# A nanobody against a MalT-like TPR protein

## The starting design

The starting design is a 126-residue nanobody that sits against a mostly helical surface of its target, a MalT-like TPR region domain-containing protein from Thermogemmatispora. All structures and binding effects here are inferred by computation, not measured.

Target sequence: MKLNRAAVHHEGAKLLLTQAQRQGERKRLSEAYRELLQARSALGSDVGLWQMYLDVTEAKLFLAQGDVEQSAWLGVKAWGAAQEMGSVKVEPELRALYASLSRKAVTNASVQRLGLELGIC

Starting nanobody: QVQLVESGGGLVQAGGSLRLSCAASGRNSRFLTVGWFRQAPGKEREIVGAIDMFDRSTYYADSVRGRVTISRDYAQNTVYLQMNSLKPEDTAVYYCAATNDDPEDGRYPPSFFDYWGQGTQVTVSS

In silico complex, binder last:
Amino acid sequence: MKLNRAAVHHEGAKLLLTQAQRQGERKRLSEAYRELLQARSALGSDVGLWQMYLDVTEAKLFLAQGDVEQSAWLGVKAWGAAQEMGSVKVEPELRALYASLSRKAVTNASVQRLGLELGIC
Amino acid sequence: QVQLVESGGGLVQAGGSLRLSCAASGRNSRFLTVGWFRQAPGKEREIVGAIDMFDRSTYYADSVRGRVTISRDYAQNTVYLQMNSLKPEDTAVYYCAATNDDPEDGRYPPSFFDYWGQGTQVTVSS
């Protein structure tokens, strides 16, 4: 497995997301999504921890795009994986994701599910 | 390893509706662009429409505009083609196709797509 190629693409996606958030450029979100797809391709099938990290970044991309439902669904998926692995590394990011999602659409069923899974509601 | 499978085809009366599904499976089966094509007997394969899997923007060919809608279910990795007010001239084999690229100048020639399904037959009777 070649983690360095996946990590490079993942860091590229995160940088492009940050730039899109600061500058409001939607082209950077699409570029970030393409970089994320390349990161998934480079990982292969046996790296569940890294798939969890990619799911968190993807959730953030969909949130930035305004797709609350997809963002929340990915948040739940990533948290489920974290619990199965006994990892708390993504919990702060997922709590921040929930805070942003709830400001946009607190009544959305997927957002409410994420809050329940995280123990917030 | 990527597999695209269309379903939902069949025989329908003119004026009716039909929903086609394109399920993607296998390793690295997430794509940026998914398109629907159709091919009637003796004719070239033509674009019906396409969807960007990230921002959900859509394109529709003039021949079907206003009668079709493309949507996606990200969790099930499935794209749908909803067809309404069907006409006998809509009779064709319908294909889904996918790629990780953006279209050139908003054009969707068959050569733009890397992966193709096997097709599903739609027959519209009068």

Numbering runs sequentially along each chain, not by an antibody scheme. In the binder's CDR2 loop, Phe54 nestles among target Leu29, Ser30, Tyr33, Leu61, Phe62 and Gln65. From CDR1, Leu32 rests on target Tyr33 and Arg34, while Asp102 of CDR3 pairs with that same arginine. Framework Tyr74 hydrogen-bonds to target Glu58 and lies against Phe62, Gln70, Trp73 and Leu74. Binder Arg56 and Arg72 both form salt bridges with target Asp67.

## Around target Tyr33 and Arg34

Step 1. What does L32F/T33I do in CDR1?

Prediction: The pair scores above the starting design and becomes the current lead. Phe32 keeps leucine's contacts with target Tyr33 and Arg34 and also reaches Ser30. Binder position 33 has no lasting contact before or after. Binder Asn28 now meets target Arg40, and binder Asn100 gains a backbone hydrogen bond to Arg34. The broader ring may cover this patch better, but neither change is tested alone.

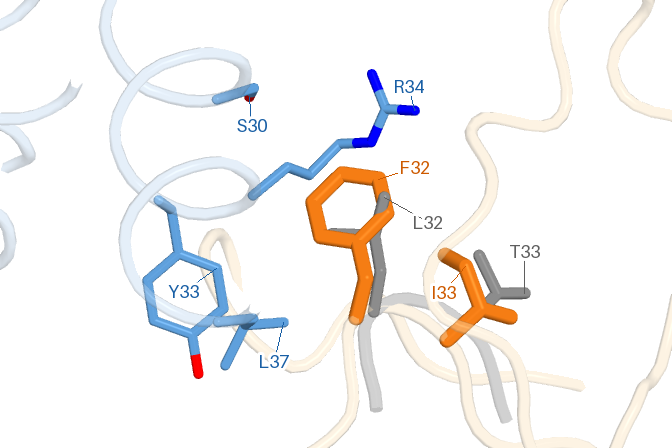
L32F/T33I beside target Ser30, Tyr33, Arg34 and Leu37, with old side chains gray, new ones orange and target residues blue. Here and below, any dashes link polar atoms that lie close in one sampled model; the description keeps to bonds found in a majority of the models.

Step 2. How does F54S/R56H fare in CDR2?

Prediction: It is far inferior to the lead by the score. The binder cannot be placed reliably, so its new contacts are unknown. Removing both the Phe54 ring and the arginine that pairs with target Asp67 probably takes away too much support.

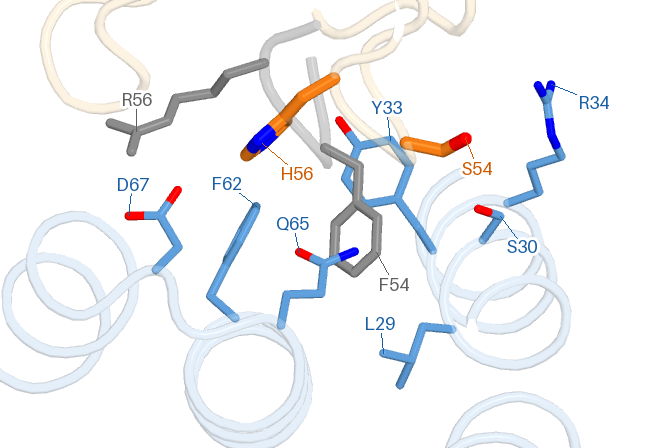
F54S/R56H with target Leu29, Tyr33, Phe62, Gln65 and Asp67.

Step 3. What about F32Y/F54S?

Prediction: This combination scores below the lead. Tyr32 keeps the same partners as Phe32. Ser54 hydrogen-bonds to target Ser30, makes a backbone hydrogen bond with Gln65 and still touches Tyr33, but loses Leu29, Leu61 and Phe62. Polar bonds seem a poor exchange for that hydrophobic packing, though F32Y may also matter.

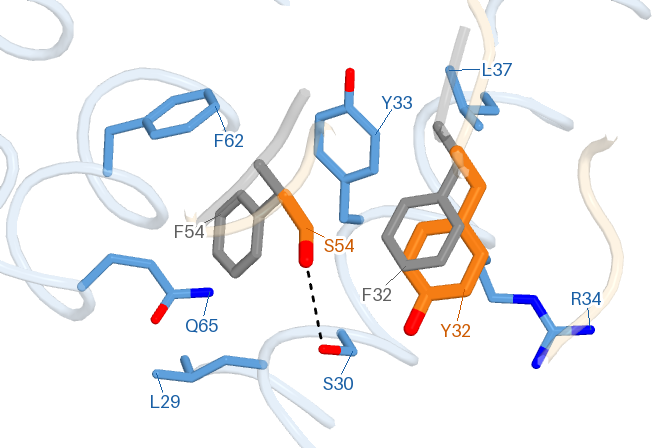
F32Y/F54S with target Ser30, Tyr33, Arg34, Phe62 and Gln65.

Step 4. What follows from M53W in CDR2?

Prediction: By the score, it is inferior to the lead. Met53 only grazes target Phe62, whereas Trp53 leans on target Tyr33. Binder Arg27 gains a hydrogen bond to target Ser45, but binder Asn100 loses its bond to target Arg34. The bulky ring may shift the neighboring loops.

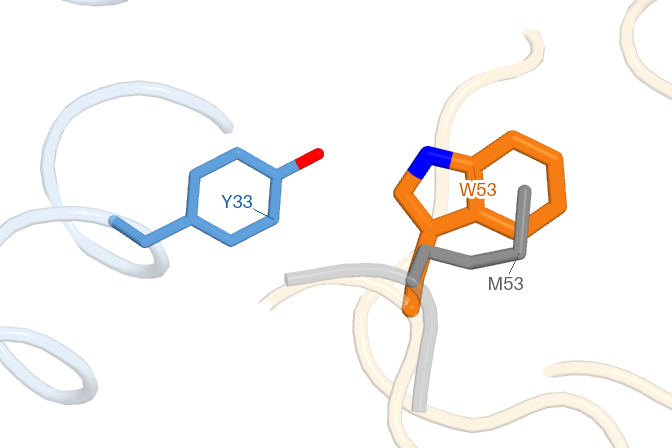
M53W beside target Tyr33.

Step 5. How does F32D/N100I compare?

Prediction: It scores far below the lead, and no dependable binding arrangement emerges. In the lead, Phe32 covers target Ser30, Tyr33 and Arg34, while Asn100 engages target Arg34 and Leu37. A short, charged aspartate probably cannot replace the ring, although its effect is inseparable from that of N100I.

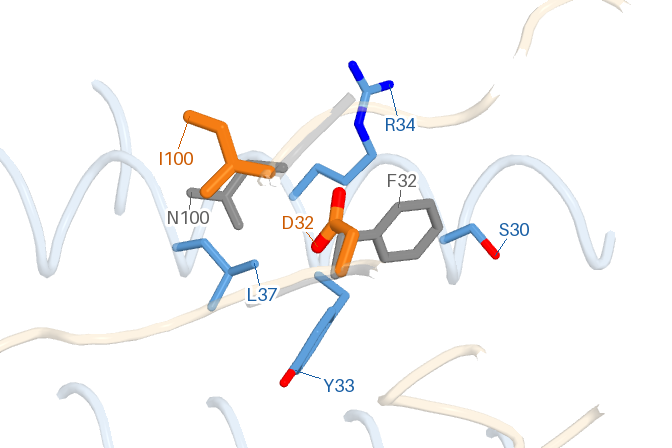
F32D/N100I laid onto the earlier design's pose, with target Ser30, Tyr33, Arg34 and Leu37.

## CDR2 and the surface near target Ser30

Step 6. What happens with F54V?

Prediction: The variant falls far below the lead in score. Its position on the target is uncertain, but this single change shows how much depends on Phe54. Valine is hydrophobic too, yet probably too short to span the pocket between target Leu29 and Phe62.

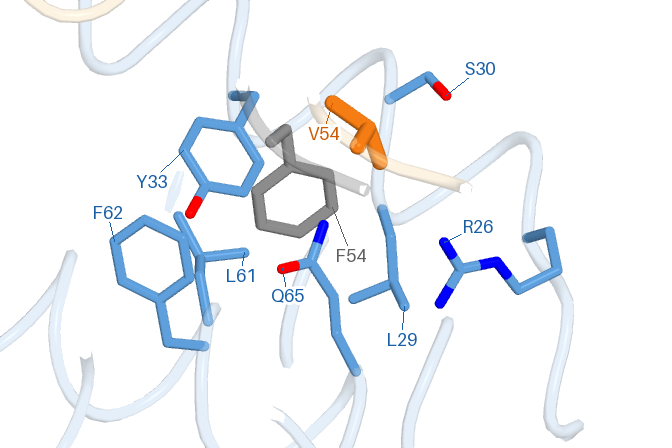
F54V among target Leu29, Ser30, Tyr33, Leu61, Phe62 and Gln65.

Step 7. What is the effect of D52Q?

Prediction: It is superior by the score, so the current lead now carries L32F/T33I/D52Q. Asp52 has no stable target contact, and Gln52 merely brushes target Ser30. Binder Tyr74 picks up contact with target Phe62, while binder Asn28 leaves target Arg40. These small shifts explain little, though removing a charge near the hydrophobic pocket may help.

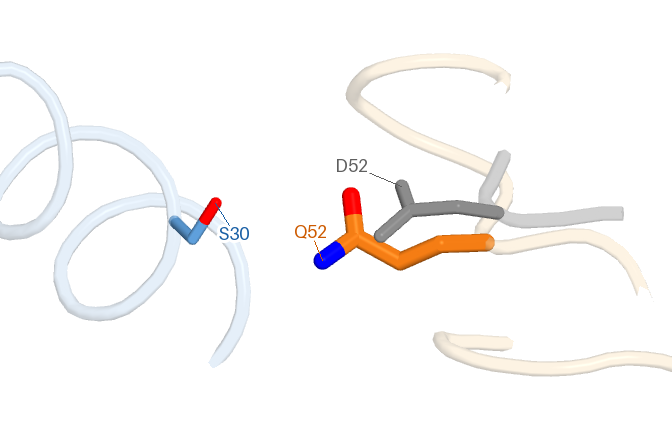
D52Q beside target Ser30.

Step 8. Where does N28Y/F54I land?

Prediction: It scores far below the new lead. Of phenylalanine's target partners, Ile54 retains only Tyr33 and Phe62. Binder position 28 moves from target Ser41 to Gln51. Isoleucine branches close to the backbone, like valine, and may fill the pocket poorly, but N28Y could share the cost.

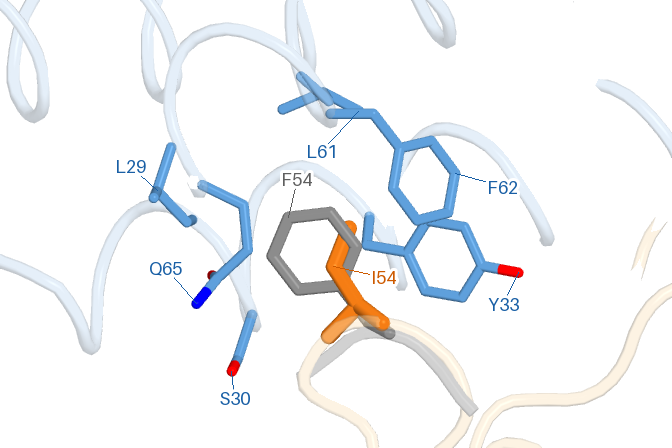
F54I among target Leu29, Ser30, Tyr33, Leu61, Phe62 and Gln65.

## CDR3 and CDR1 along target Arg34 and Leu37

Step 9. What does D101W do in CDR3?

Prediction: The result is inferior to the lead by the score. Both aspartate and tryptophan only skim target Arg34, so the larger side chain adds little packing. Binder Arg30 also loses a salt bridge it makes with target Glu58 in the lead, a possible indirect cost.

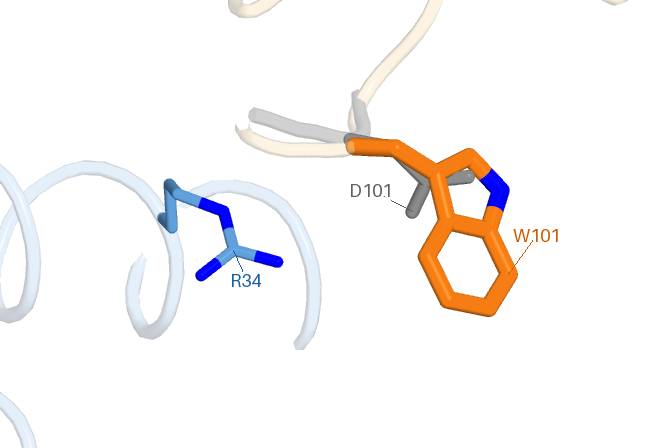
D101W beside target Arg34.

Step 10. How does F31W fare in CDR1?

Prediction: It scores below the lead. Either ring makes only glancing contact with target Tyr33 and Leu37, and binder Asn28 gains a hydrogen bond to the backbone of target Gly44. The contacts do not explain the decline.

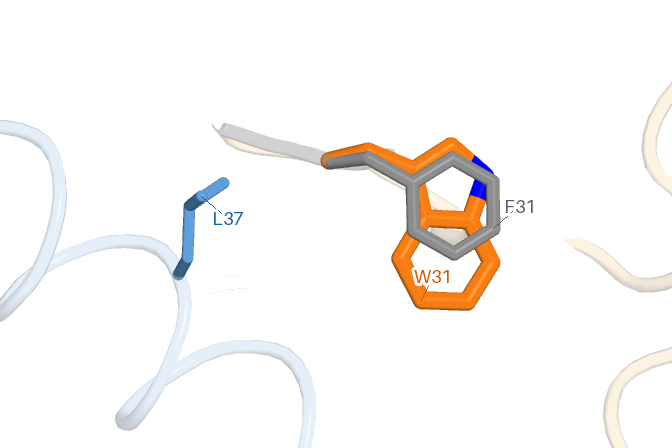
F31W beside target Leu37.

Step 11. What comes of F32E?

Prediction: Glutamate is inferior to the lead's phenylalanine by the score. It forms a salt bridge with target Arg34, as does binder Asp102, but the ring's packing across target Ser30, Tyr33 and Arg34 disappears. Binder Asn100 also loses its backbone hydrogen bond. Covering this patch appears to matter more than pairing with its charge.

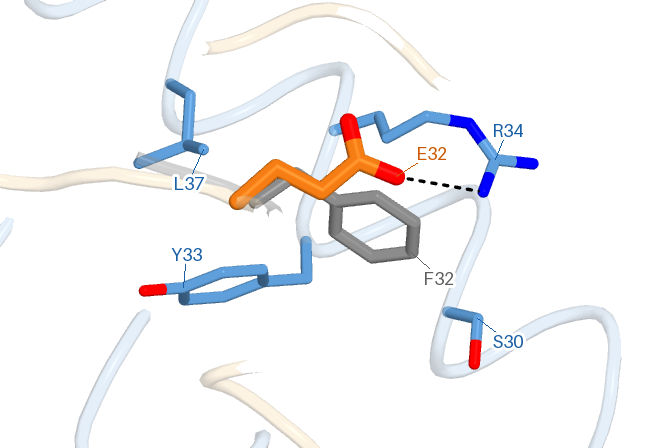
F32E with target Ser30, Tyr33, Arg34 and Leu37.

## The target's Phe62 pocket and nearby charges

Step 12. How does R56K compare?

Prediction: It scores about level with the lead and is not kept. Arginine's salt bridge with target Asp67 fades to a marginal contact with lysine. That bridge seems dispensable, perhaps because binder Arg72 also pairs with Asp67.

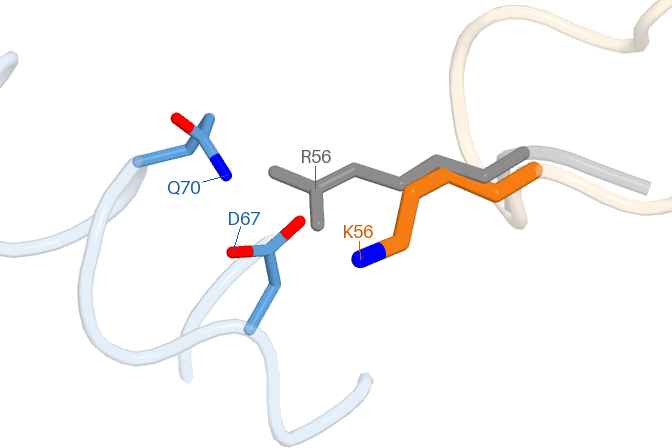
R56K with target Asp67 and Gln70.

Step 13. What happens with Q52N/F54L?

Prediction: The score is essentially unchanged, and the lead stays. Asn52 loses the faint contact with target Ser30. Leu54 holds target Leu29, Tyr33, Phe62 and Gln65, giving up Ser30 and Leu61. Elsewhere, binder Arg56 gains a hydrogen bond to target Gln70, while the framework loses its polar bonds to target Asp67 and Glu58. Leucine branches farther out than valine or isoleucine and may mimic the ring better, at least alongside Asn52.

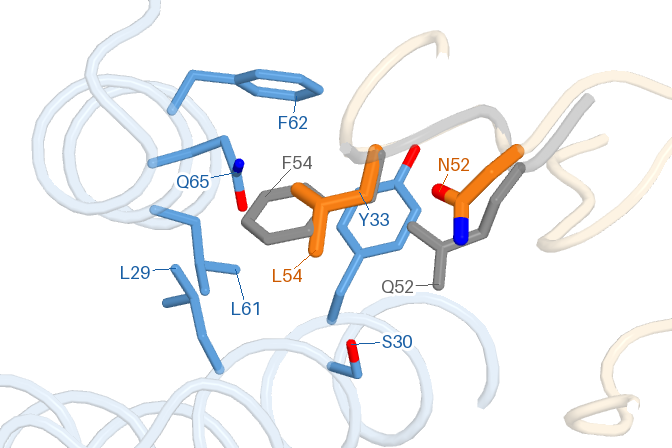
Q52N/F54L among target Leu29, Ser30, Tyr33, Leu61, Phe62 and Gln65.

Step 14. What does R30M do in CDR1?

Prediction: This change scores below the lead. Arg30 sits near the like charges of target Arg40 and Lys77, but forms a salt bridge with Glu58. Methionine avoids the repulsion and lies against target Tyr33, Leu37 and Arg40. Those gains apparently fail to repay the lost bridge and binder Tyr74's lost contact with target Phe62.

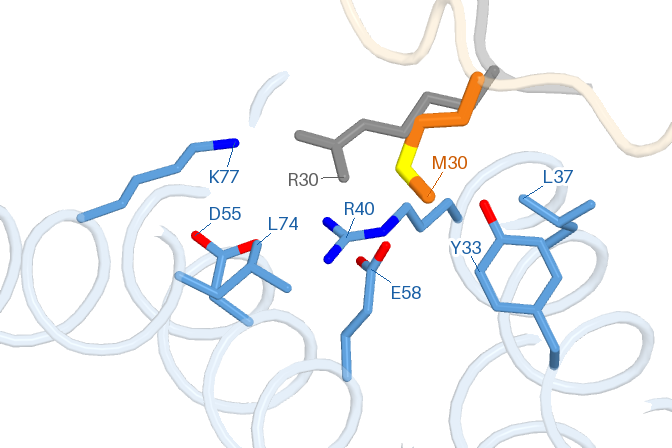
R30M with target Tyr33, Leu37, Arg40, Glu58 and Lys77.

Step 15. What is the effect of F54Y?

Prediction: By the score, it is far inferior to the lead. Tyr54 keeps all of phenylalanine's partners and adds a hydrogen bond to the backbone of target Leu61, so the contacts offer no explanation. The hydroxyl may crowd the pocket or be costly to remove from water.

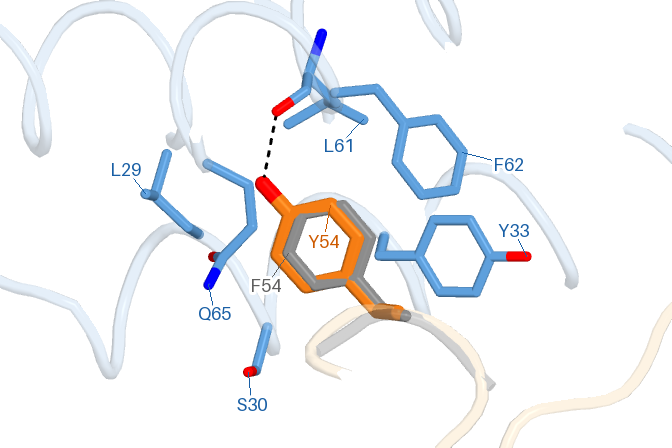
F54Y among target Leu29, Ser30, Tyr33, Leu61, Phe62 and Gln65.

## The whole interface

The best design carries L32F/T33I/D52Q. It scores far above the start, and its interface is predicted with moderate confidence.

Final nanobody: QVQLVESGGGLVQAGGSLRLSCAASGRNSRFFIVGWFRQAPGKEREIVGAIQMFDRSTYYADSVRGRVTISRDYAQNTVYLQMNSLKPEDTAVYYCAATNDDPEDGRYPPSFFDYWGQGTQVTVSS

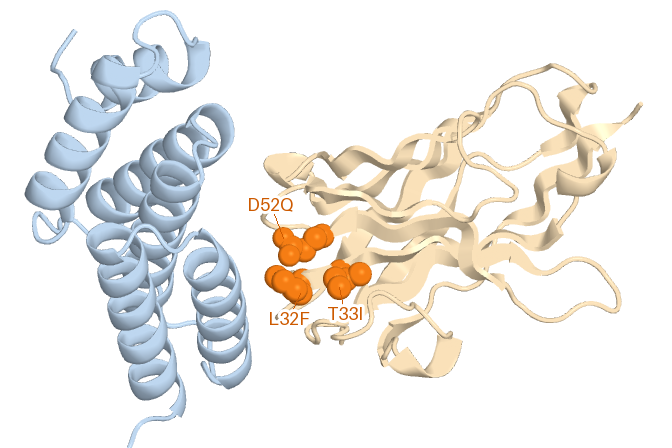
The final complex, with the target pale blue, the binder pale orange and side chains that differ from the start as orange spheres.

The predictions favor a binder anchored by two phenylalanines: Phe54 in the pocket lined by target Leu29, Tyr33, Leu61 and Phe62, and Phe32, introduced together with Ile33, across target Ser30, Tyr33 and Arg34. Leucine is the only tolerated alternative tried at binder position 54, and it was tested only with Q52N. They also favor neutral glutamine over aspartate at binder position 52, and arginine over methionine at 30, facing target Glu58. Binder position 56 accepts arginine or lysine. Framework Tyr74 and Arg72 and CDR3's Asn100 supply further modelled contacts, though their individual importance is untested.

On the binder, the predictions argue against small or beta-branched residues or tyrosine at 54, acidic residues at 32, and tryptophan at 31, 53 or 101. They favor preserving close hydrophobic packing over trading it for an extra hydrogen bond or salt bridge.